Client: The target is subunit F of the eukaryotic V-type proton ATPase, an ATP-driven proton pump.

Its sequence: MSTQSFKDRNLLAVIGDEDTITGMLLAGIGQIGDHGKKNFLVVDTKTQVSTIEASFEEFTERNDIAILLINQHIAEKIRPTVDKYSQAFPALLEIPSKDHPYDPAKDSILKRVQKLFGE

The starting nanobody: QVQLVETGGGLVQPGGSLRLSCTASGFTFMLYNMYWVRQAPGKGLEWLSEISFNGNSTSYADSVKGRFTISRDNAKNTLYLQMNSLQPDDTAVYFCAKEAGGTTSRDGAYDYWGQGTQVTVSS

Structure prediction before any mutation:
């Protein structure tokens, strides 16, 4: 695996509800939009699971995204896909939302670490 | 409830200028690309211009390039269209339109637009 391709990873992608994405944009954390192209998917009550799946695949297949953030309550809708994710990059982080606090027992990365240590 | 309210239309002589405004409510305006479209009498919808969610990228139809300028003020939830050098064939109802949320389709760009504002260019 070439270290040059990972040097060029500098974008943040977000799959989240409106409140989460708004907070990220207002805080100015990372580059989550570029040239009018959105590196985020706004998930609302009408958003189909297939759309969430497609965006997850798109963001994880791109070679310019360093970190993919996903609200945990949205990750639950595609849990089998999130659980199977094994790539080193982008780093996948499950995050809370305003109305959905984080539950460490559901986090796929934490579960994987717990398996490694027999816990 | 999503609402888009266009204002600023009117009667203007050829060569004149108008500035249209579109006030948005019921959604988080700064997350969505926005568009201006128009419908002339007896014709279909014509796409005119697009502005990105953060305002950093704009595009225009050839028919209005150089004469119209799209802009937005995310603090005021307002989209603008500055129209210069208006001609009689610019006579139409002008609508702002909101990008659909959660779209994965190239064809599913818009999900809401307003009632429109009439622009009439006549001597």
């Amino acid at each position: 695996m070439s270290t040059q391709s990972f040097k060029d990873r500098n974008l943040l992608a977000v799959i989240g509800d409106e409140d989460t994405i708004t907070g990220m944009l207002l805080a100015g954390i990372g580059q989550i939009g570029d040239h009018g192209k959105k590196n985020f998917l706004v998930v609302d009550t009408k958003t189909q699971v297939s759309t969430i799946e497609a965006s997850f695949e798109e963001f994880t297949e791109r070679n310019d995204i360093a970190i993919l953030l996903i609200n945990q309550h949205i990750a639950e809708k595609i849990r089998p896909t999130v659980d199977k994710y094994s790539q080193a990059f982008p780093a996948l982080l499950e995050i809370p939302s305003k109305d959905h606090p984080y539950d460490p027992a559901k986090d796929s990365i934490l579960k994987r670490v717990q398996k490694l240590f027999g816990e | 409830q999503v609402q888009l309210v266009e204002t600023g239309g009117g009667l203007v002589q050829p060569g004149g200028s108008l500035r249209l405004s579109c006030t948005a409510s019921g959604f988080t305006f700064m997350l969505y690309n926005m568009y201006w479209v128009r419908q002339a009498p007896g014709k279909g919808l014509e796409w005119l211009s697009e502005i990105s969610f953060n305002g950093n990228s704009t595009s225009y139809a050839d028919s209005v390039k150089g004469r119209f300028t799209i802009s937005r003020d995310n603090a005021k939830n307002t989209l603008y269209l500055q129209m210069n050098s208006l001609q009689p064939d610019d006579t139409a109802v002008y609508f702002c339109a909101k990008e659909a949320g959660g779209t994965t389709s190239r064809d599913g760009a818009y999900d809401y637009w307003g009632q429109g504002t009439q622009v009439t260019v006549s001597s």

Where is the site?

Consultant: It spans a target helix carrying E18, T22, L25 and L26, a loop from G33 to K38, and a strand containing F40 and V42. The binder's CDR1 lies against the helix and strand, CDR2 meets the loop, and E99 in CDR3 forms a salt bridge with target K38. Numbering is sequential along each chain, not an antibody scheme. All structures and binding effects here are computed, and would need confirming by experiment.

Client: What does the first round, L31F in CDR1, do?

Consultant: It is predicted to be neutral, so leucine stays. L31 rests against target E18 and V42, with a backbone hydrogen bond to K38. Phenylalanine keeps these and also reaches I21, T22 and L25, but binder Y32 loses its hydrogen bond to target E18. The changes may offset each other.

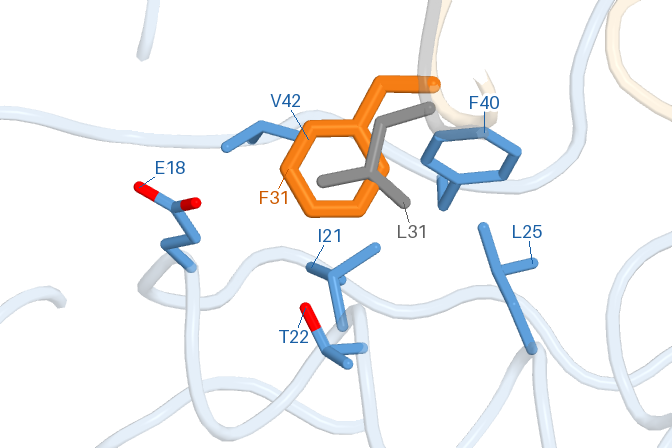
L31F near target E18, I21, T22, L25 and V42, with the old side chain gray, the new one orange and the target's residues blue. The close-ups each come from a single predicted structure, whose polar contacts are dashed; the description keeps to bonds found in a majority of the models.

Client: And Y32E+N33Q, also in CDR1?

Consultant: Predicted affinity falls, and the pair is dropped. Binder Y32 hydrogen-bonds to target E18, while binder N33 has no consistent partner. The mutant cannot be placed reliably, so its contacts are unknown. A glutamate near E18 could be repelled, but neither mutation is tested alone here.

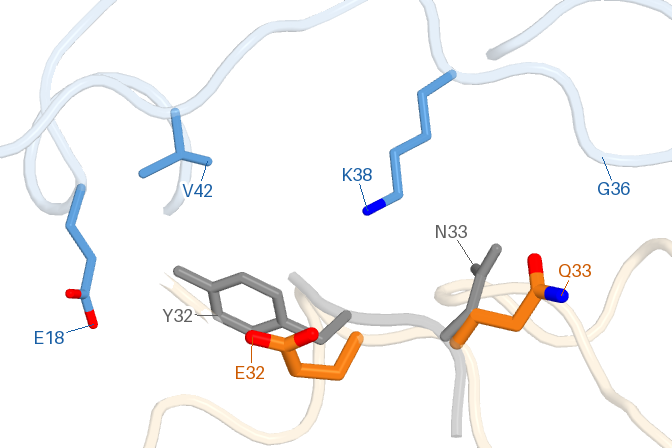
Y32E+N33Q beside target E18, G36, K38 and V42.

Client: What about S57L in CDR2?

Consultant: Predicted affinity holds steady. Serine only grazes target H35, whereas leucine lies against H35 and G36. Covering more of this loop apparently adds little, and serine is kept.

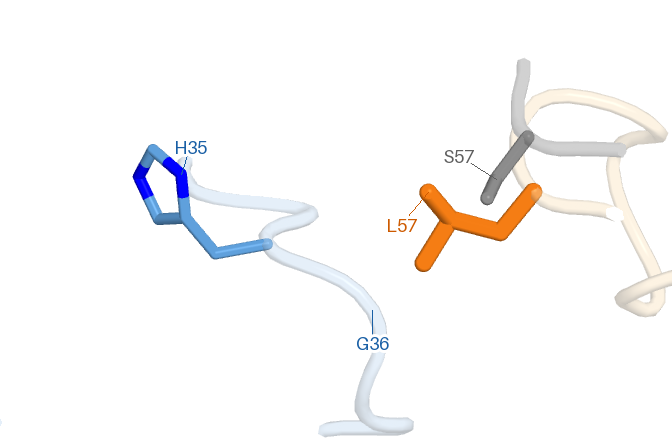
S57L next to target H35 and G36.

Client: How does Y32F+S52T fare?

Consultant: No real change is expected, and neither is adopted. Removing the hydroxyl from binder Y32 removes its hydrogen bond to target E18, and T52 in CDR2 sits more loosely on target G36 than serine does. Binder T28 gains packing against E18, which may compensate. That hydrogen bond seems dispensable, at least with the ring retained.

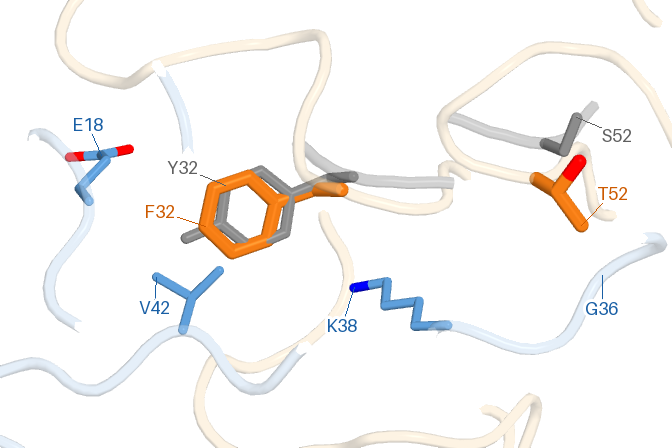
Y32F+S52T with target E18, G36, K38 and V42.

Client: What happens with T28K+M30N in CDR1?

Consultant: The pair is predicted to be neutral, leaving the starting design as the current lead. Binder T28 hydrogen-bonds to target E18 and touches T22; lysine simply leans on E18. Asparagine gives up methionine's hydrophobic contact with target L25 and L26. The contacts don't explain why these losses are tolerated.

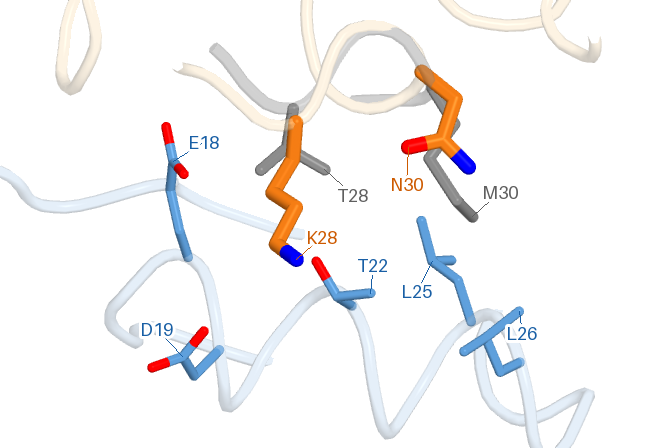
T28K+M30N along target E18, T22, L25 and L26.

Client: And S52K?

Consultant: Predicted binding is about the same, so serine remains. It fits against target G36, which lysine only brushes, and the added positive charge finds no partner.

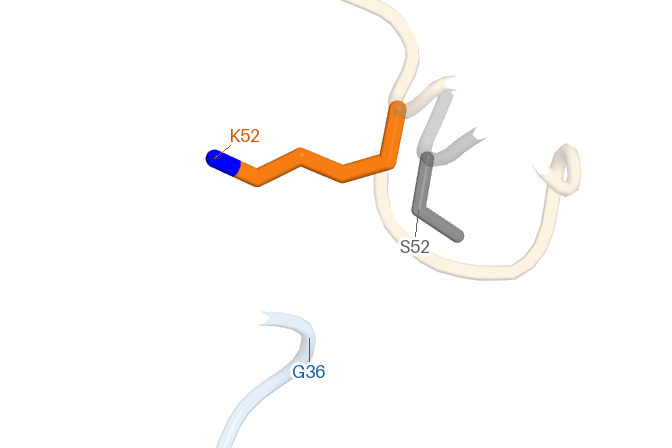
S52K beside target G36.

Client: What does G102S do in CDR3?

Consultant: Predicted affinity rises, and this becomes the current lead. Glycine makes only glancing contact with target L41, V42 and T51. Serine hydrogen-bonds to T47, in the loop beyond the target's strand, and binder L31 gains contact with target F40. A small polar side chain plausibly gives CDR3 an anchor.

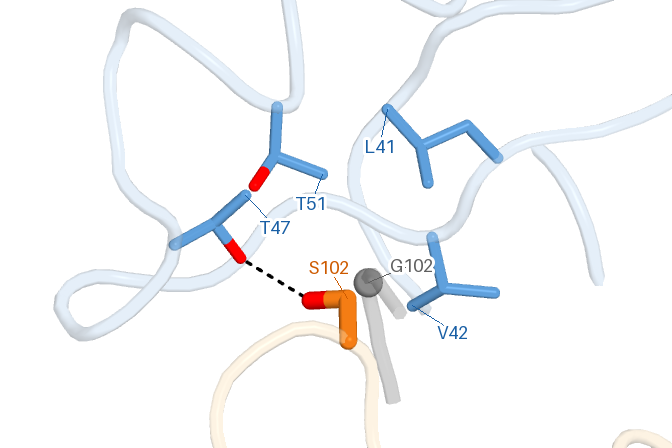
G102S among target L41, V42, T47 and T51.

Client: How about F53Y in CDR2?

Consultant: It is expected neither to help nor to hurt, and is set aside. In the current lead, F53 nestles against target G33, G36, K38 and F40. Tyrosine retains K38 and F40, while binder N56 loses contact with target H35. Keeping an aromatic ring against K38 and F40 may be enough.

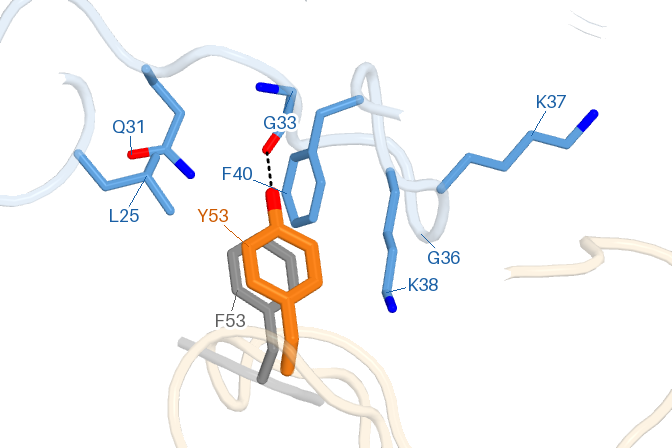
F53Y near target G33, G36, K38 and F40.

Client: And F53L at the same position?

Consultant: That variant is predicted to bind more weakly, so phenylalanine stays. No dependable pose emerges to show what replaces the ring's contacts. Leucine is hydrophobic too, which suggests that this part of the target also needs the size or flat face of a ring.

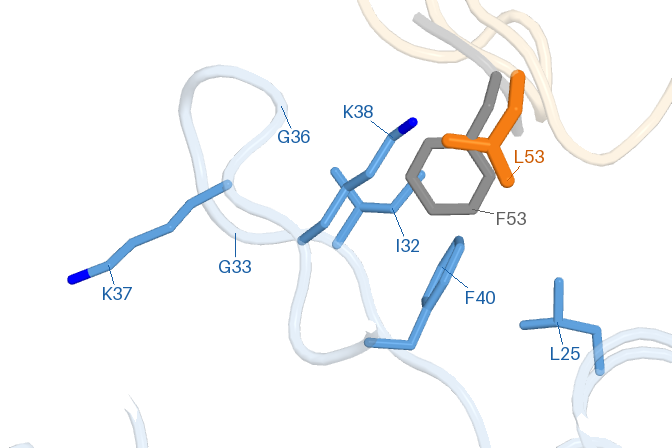
F53L with target L25, G33, K38 and F40.

Client: What comes of S52G+E99D, spanning CDR2 and CDR3?

Consultant: A predicted loss, so both are discarded. Glycine gives up serine's contact with target G36, while the shorter aspartate keeps the salt bridge to K38. The binder shifts: its F53 reaches target L25 and its T103 reaches E58 and F59, but its T28 and N56 leave target T22 and H35. Either mutation could drive this rearrangement.

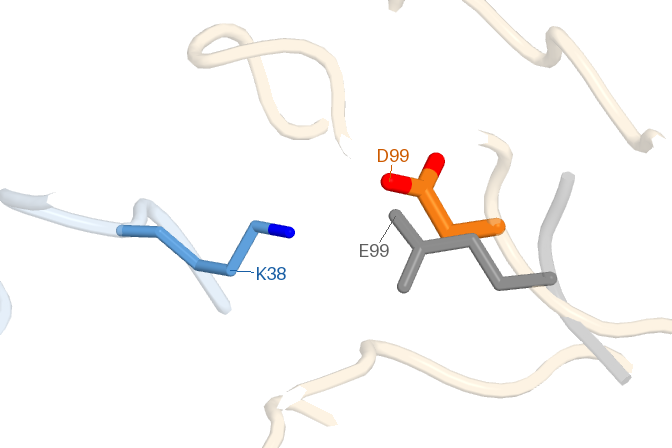
E99D opposite target K38.

Client: And S52G+S102F?

Consultant: This pair is expected to hurt and is not kept. The contact with target G36 disappears again, and phenylalanine trades the hydrogen bond to target T47 for packing on L41. Binder T28 and N56 lose the same contacts as in the previous round. That casts suspicion on the shared S52G, though losing the T47 bond may matter too.

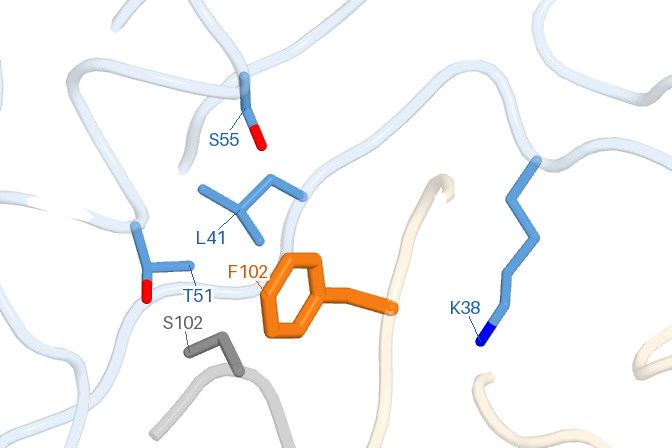
S102F near target K38, L41, T51 and S55, with the old binder laid onto the new pose.

Client: What does S57H do?

Consultant: Predicted affinity is essentially unchanged, and serine stays. Histidine turns a faint touch on target H35 and G36 into closer packing, while binder N56 loses H35. As with leucine, extra bulk here seems to offer nothing overall.

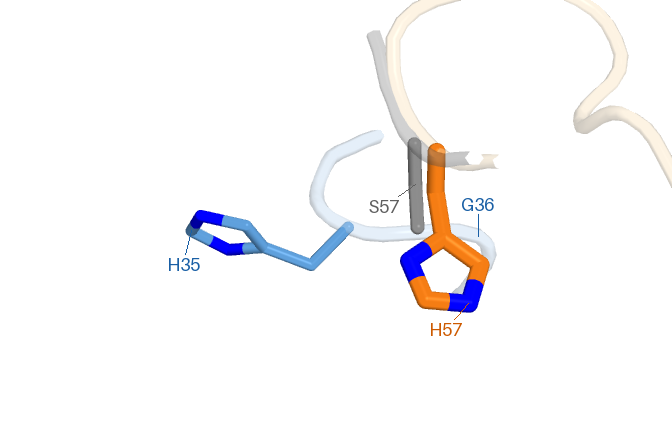
S57H alongside target H35 and G36.

Client: What about T103G in CDR3?

Consultant: It brings a predicted gain and joins G102S in the current lead. Threonine presses against target K46 and T47, whereas glycine only skims those residues and D44, so the contacts alone don't explain it. Glycine allows backbone angles that branched threonine disfavors, and might let CDR3 settle with less strain.

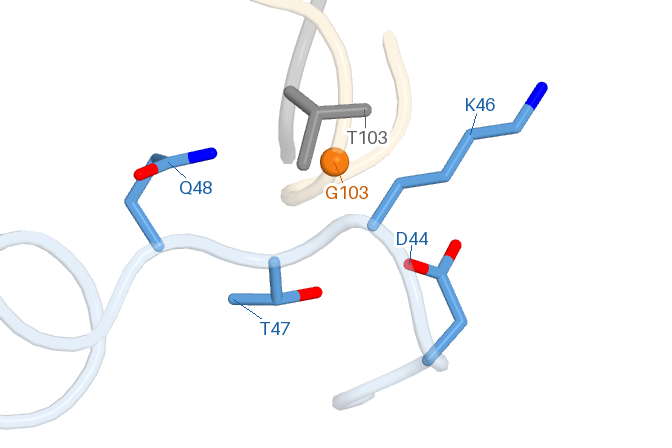
T103G near target D44, K46, T47 and Q48.

Client: How does Y32E do on its own?

Consultant: Predicted affinity falls sharply, so tyrosine is retained. In the current lead it only lightly touches target K38 and V42. Glutamate forms a salt bridge with K38, but binder T28 loses its packing and backbone hydrogen bond with target E18, and binder L31 leaves V42. Replacing a ring with a negative charge near E18 seems to unsettle CDR1, outweighing the new ion pair.

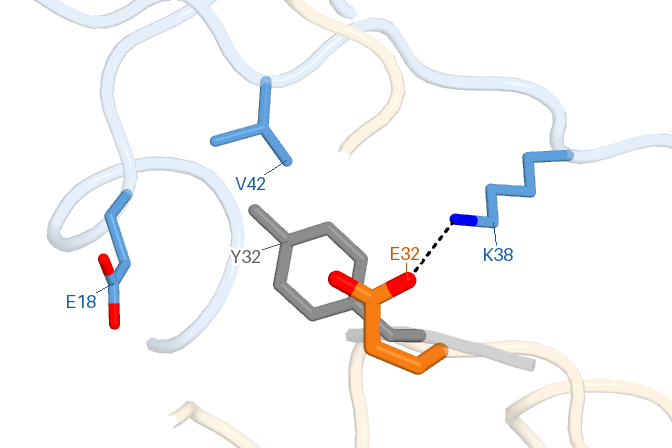
Y32E with target E18, K38 and V42.

Client: And T28H+T104S, in CDR1 and CDR3?

Consultant: This design is predicted to bind more tightly, and both mutations enter the current lead. Binder T28 engages only target E18, through hydrogen bonds and packing. Histidine's polar ring spreads across E18, D19 and T22 and hydrogen-bonds to T22. Binder L31 also gains target I21, and Y32 regains its bond to E18. Neither residue at binder position 104 makes a lasting contact, so histidine looks the likelier cause, but the round doesn't separate them.

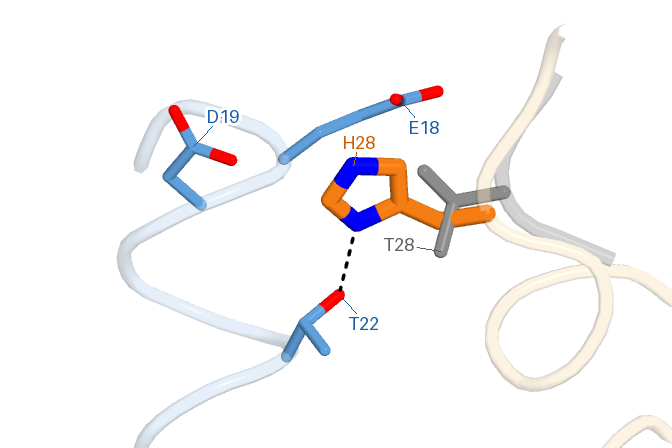
T28H against target E18, D19 and T22.

Client: What is the effect of F53Q+N54S in CDR2?

Consultant: A large predicted loss, and the pair is rejected. Glutamine touches target I32 and F40 but lacks the ring's contacts with G33 and K38. Serine loses asparagine's slight contact with target G33 and G36, and binder S52 comes away from G36. A missing aromatic ring would fit the F53L and F53Y results, although N54S may contribute.

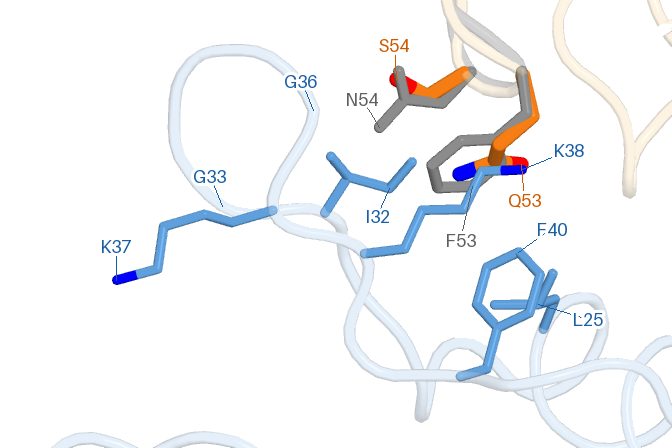
F53Q+N54S beside target I32, G33, G36, K38 and F40.

Client: And N33K in CDR1?

Consultant: It is predicted to be deleterious, so asparagine stays. Both side chains scarcely reach target K38, and binder Y32 even gains packing on E18, so the contacts offer no clear cause. Repulsion between the two lysines is one possibility.

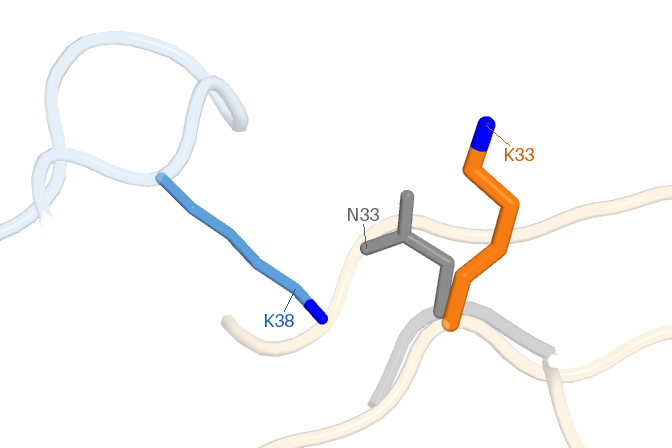
N33K near target K38.

Client: Which design comes out best overall?

Consultant: The one carrying T28H+G102S+T103G+T104S. It is predicted to bind far more tightly than the start, with moderate confidence in the modelled interface.

Its sequence: QVQLVETGGGLVQPGGSLRLSCTASGFHFMLYNMYWVRQAPGKGLEWLSEISFNGNSTSYADSVKGRFTISRDNAKNTLYLQMNSLQPDDTAVYFCAKEAGSGSSRDGAYDYWGQGTQVTVSS

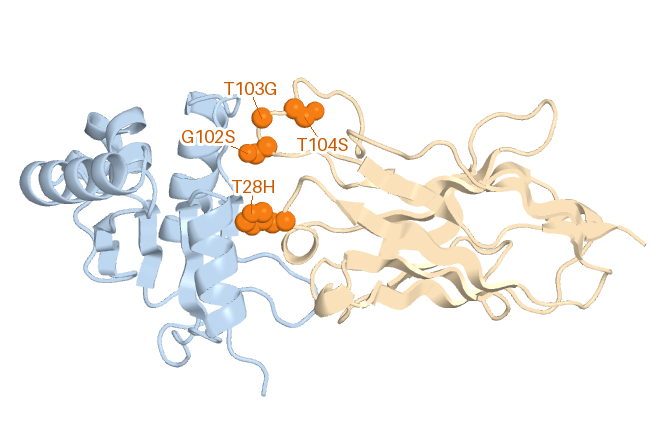
The whole final complex, with the target pale blue, the binder pale orange and the side chains that differ from the start as orange spheres.

Client: So what does this target want from a binder?

Consultant: In CDR3, the predictions favor small residues beside the target's strand and the following loop. In the final model, binder S102 hydrogen-bonds to target T47 and the backbone of V42, while G103 bonds to T47 through its own backbone. Acidic E99 pairs with target K38.

In CDR2, they favor an aromatic ring at position 53 against target K38 and F40. Position 57 is tolerant, as is 52, though both designs with glycine there lose predicted affinity.

In CDR1, they favor a hydrophobic residue at 31 between the target's helix and strand, an aromatic one at 32, and probably histidine at 28 against the helix.

The things to avoid are a nonaromatic residue at binder position 53, glutamate at 32, lysine at 33 and possibly bulk at 102. Added packing or a new salt bridge need not raise predicted affinity, especially when neighboring contacts are lost in exchange.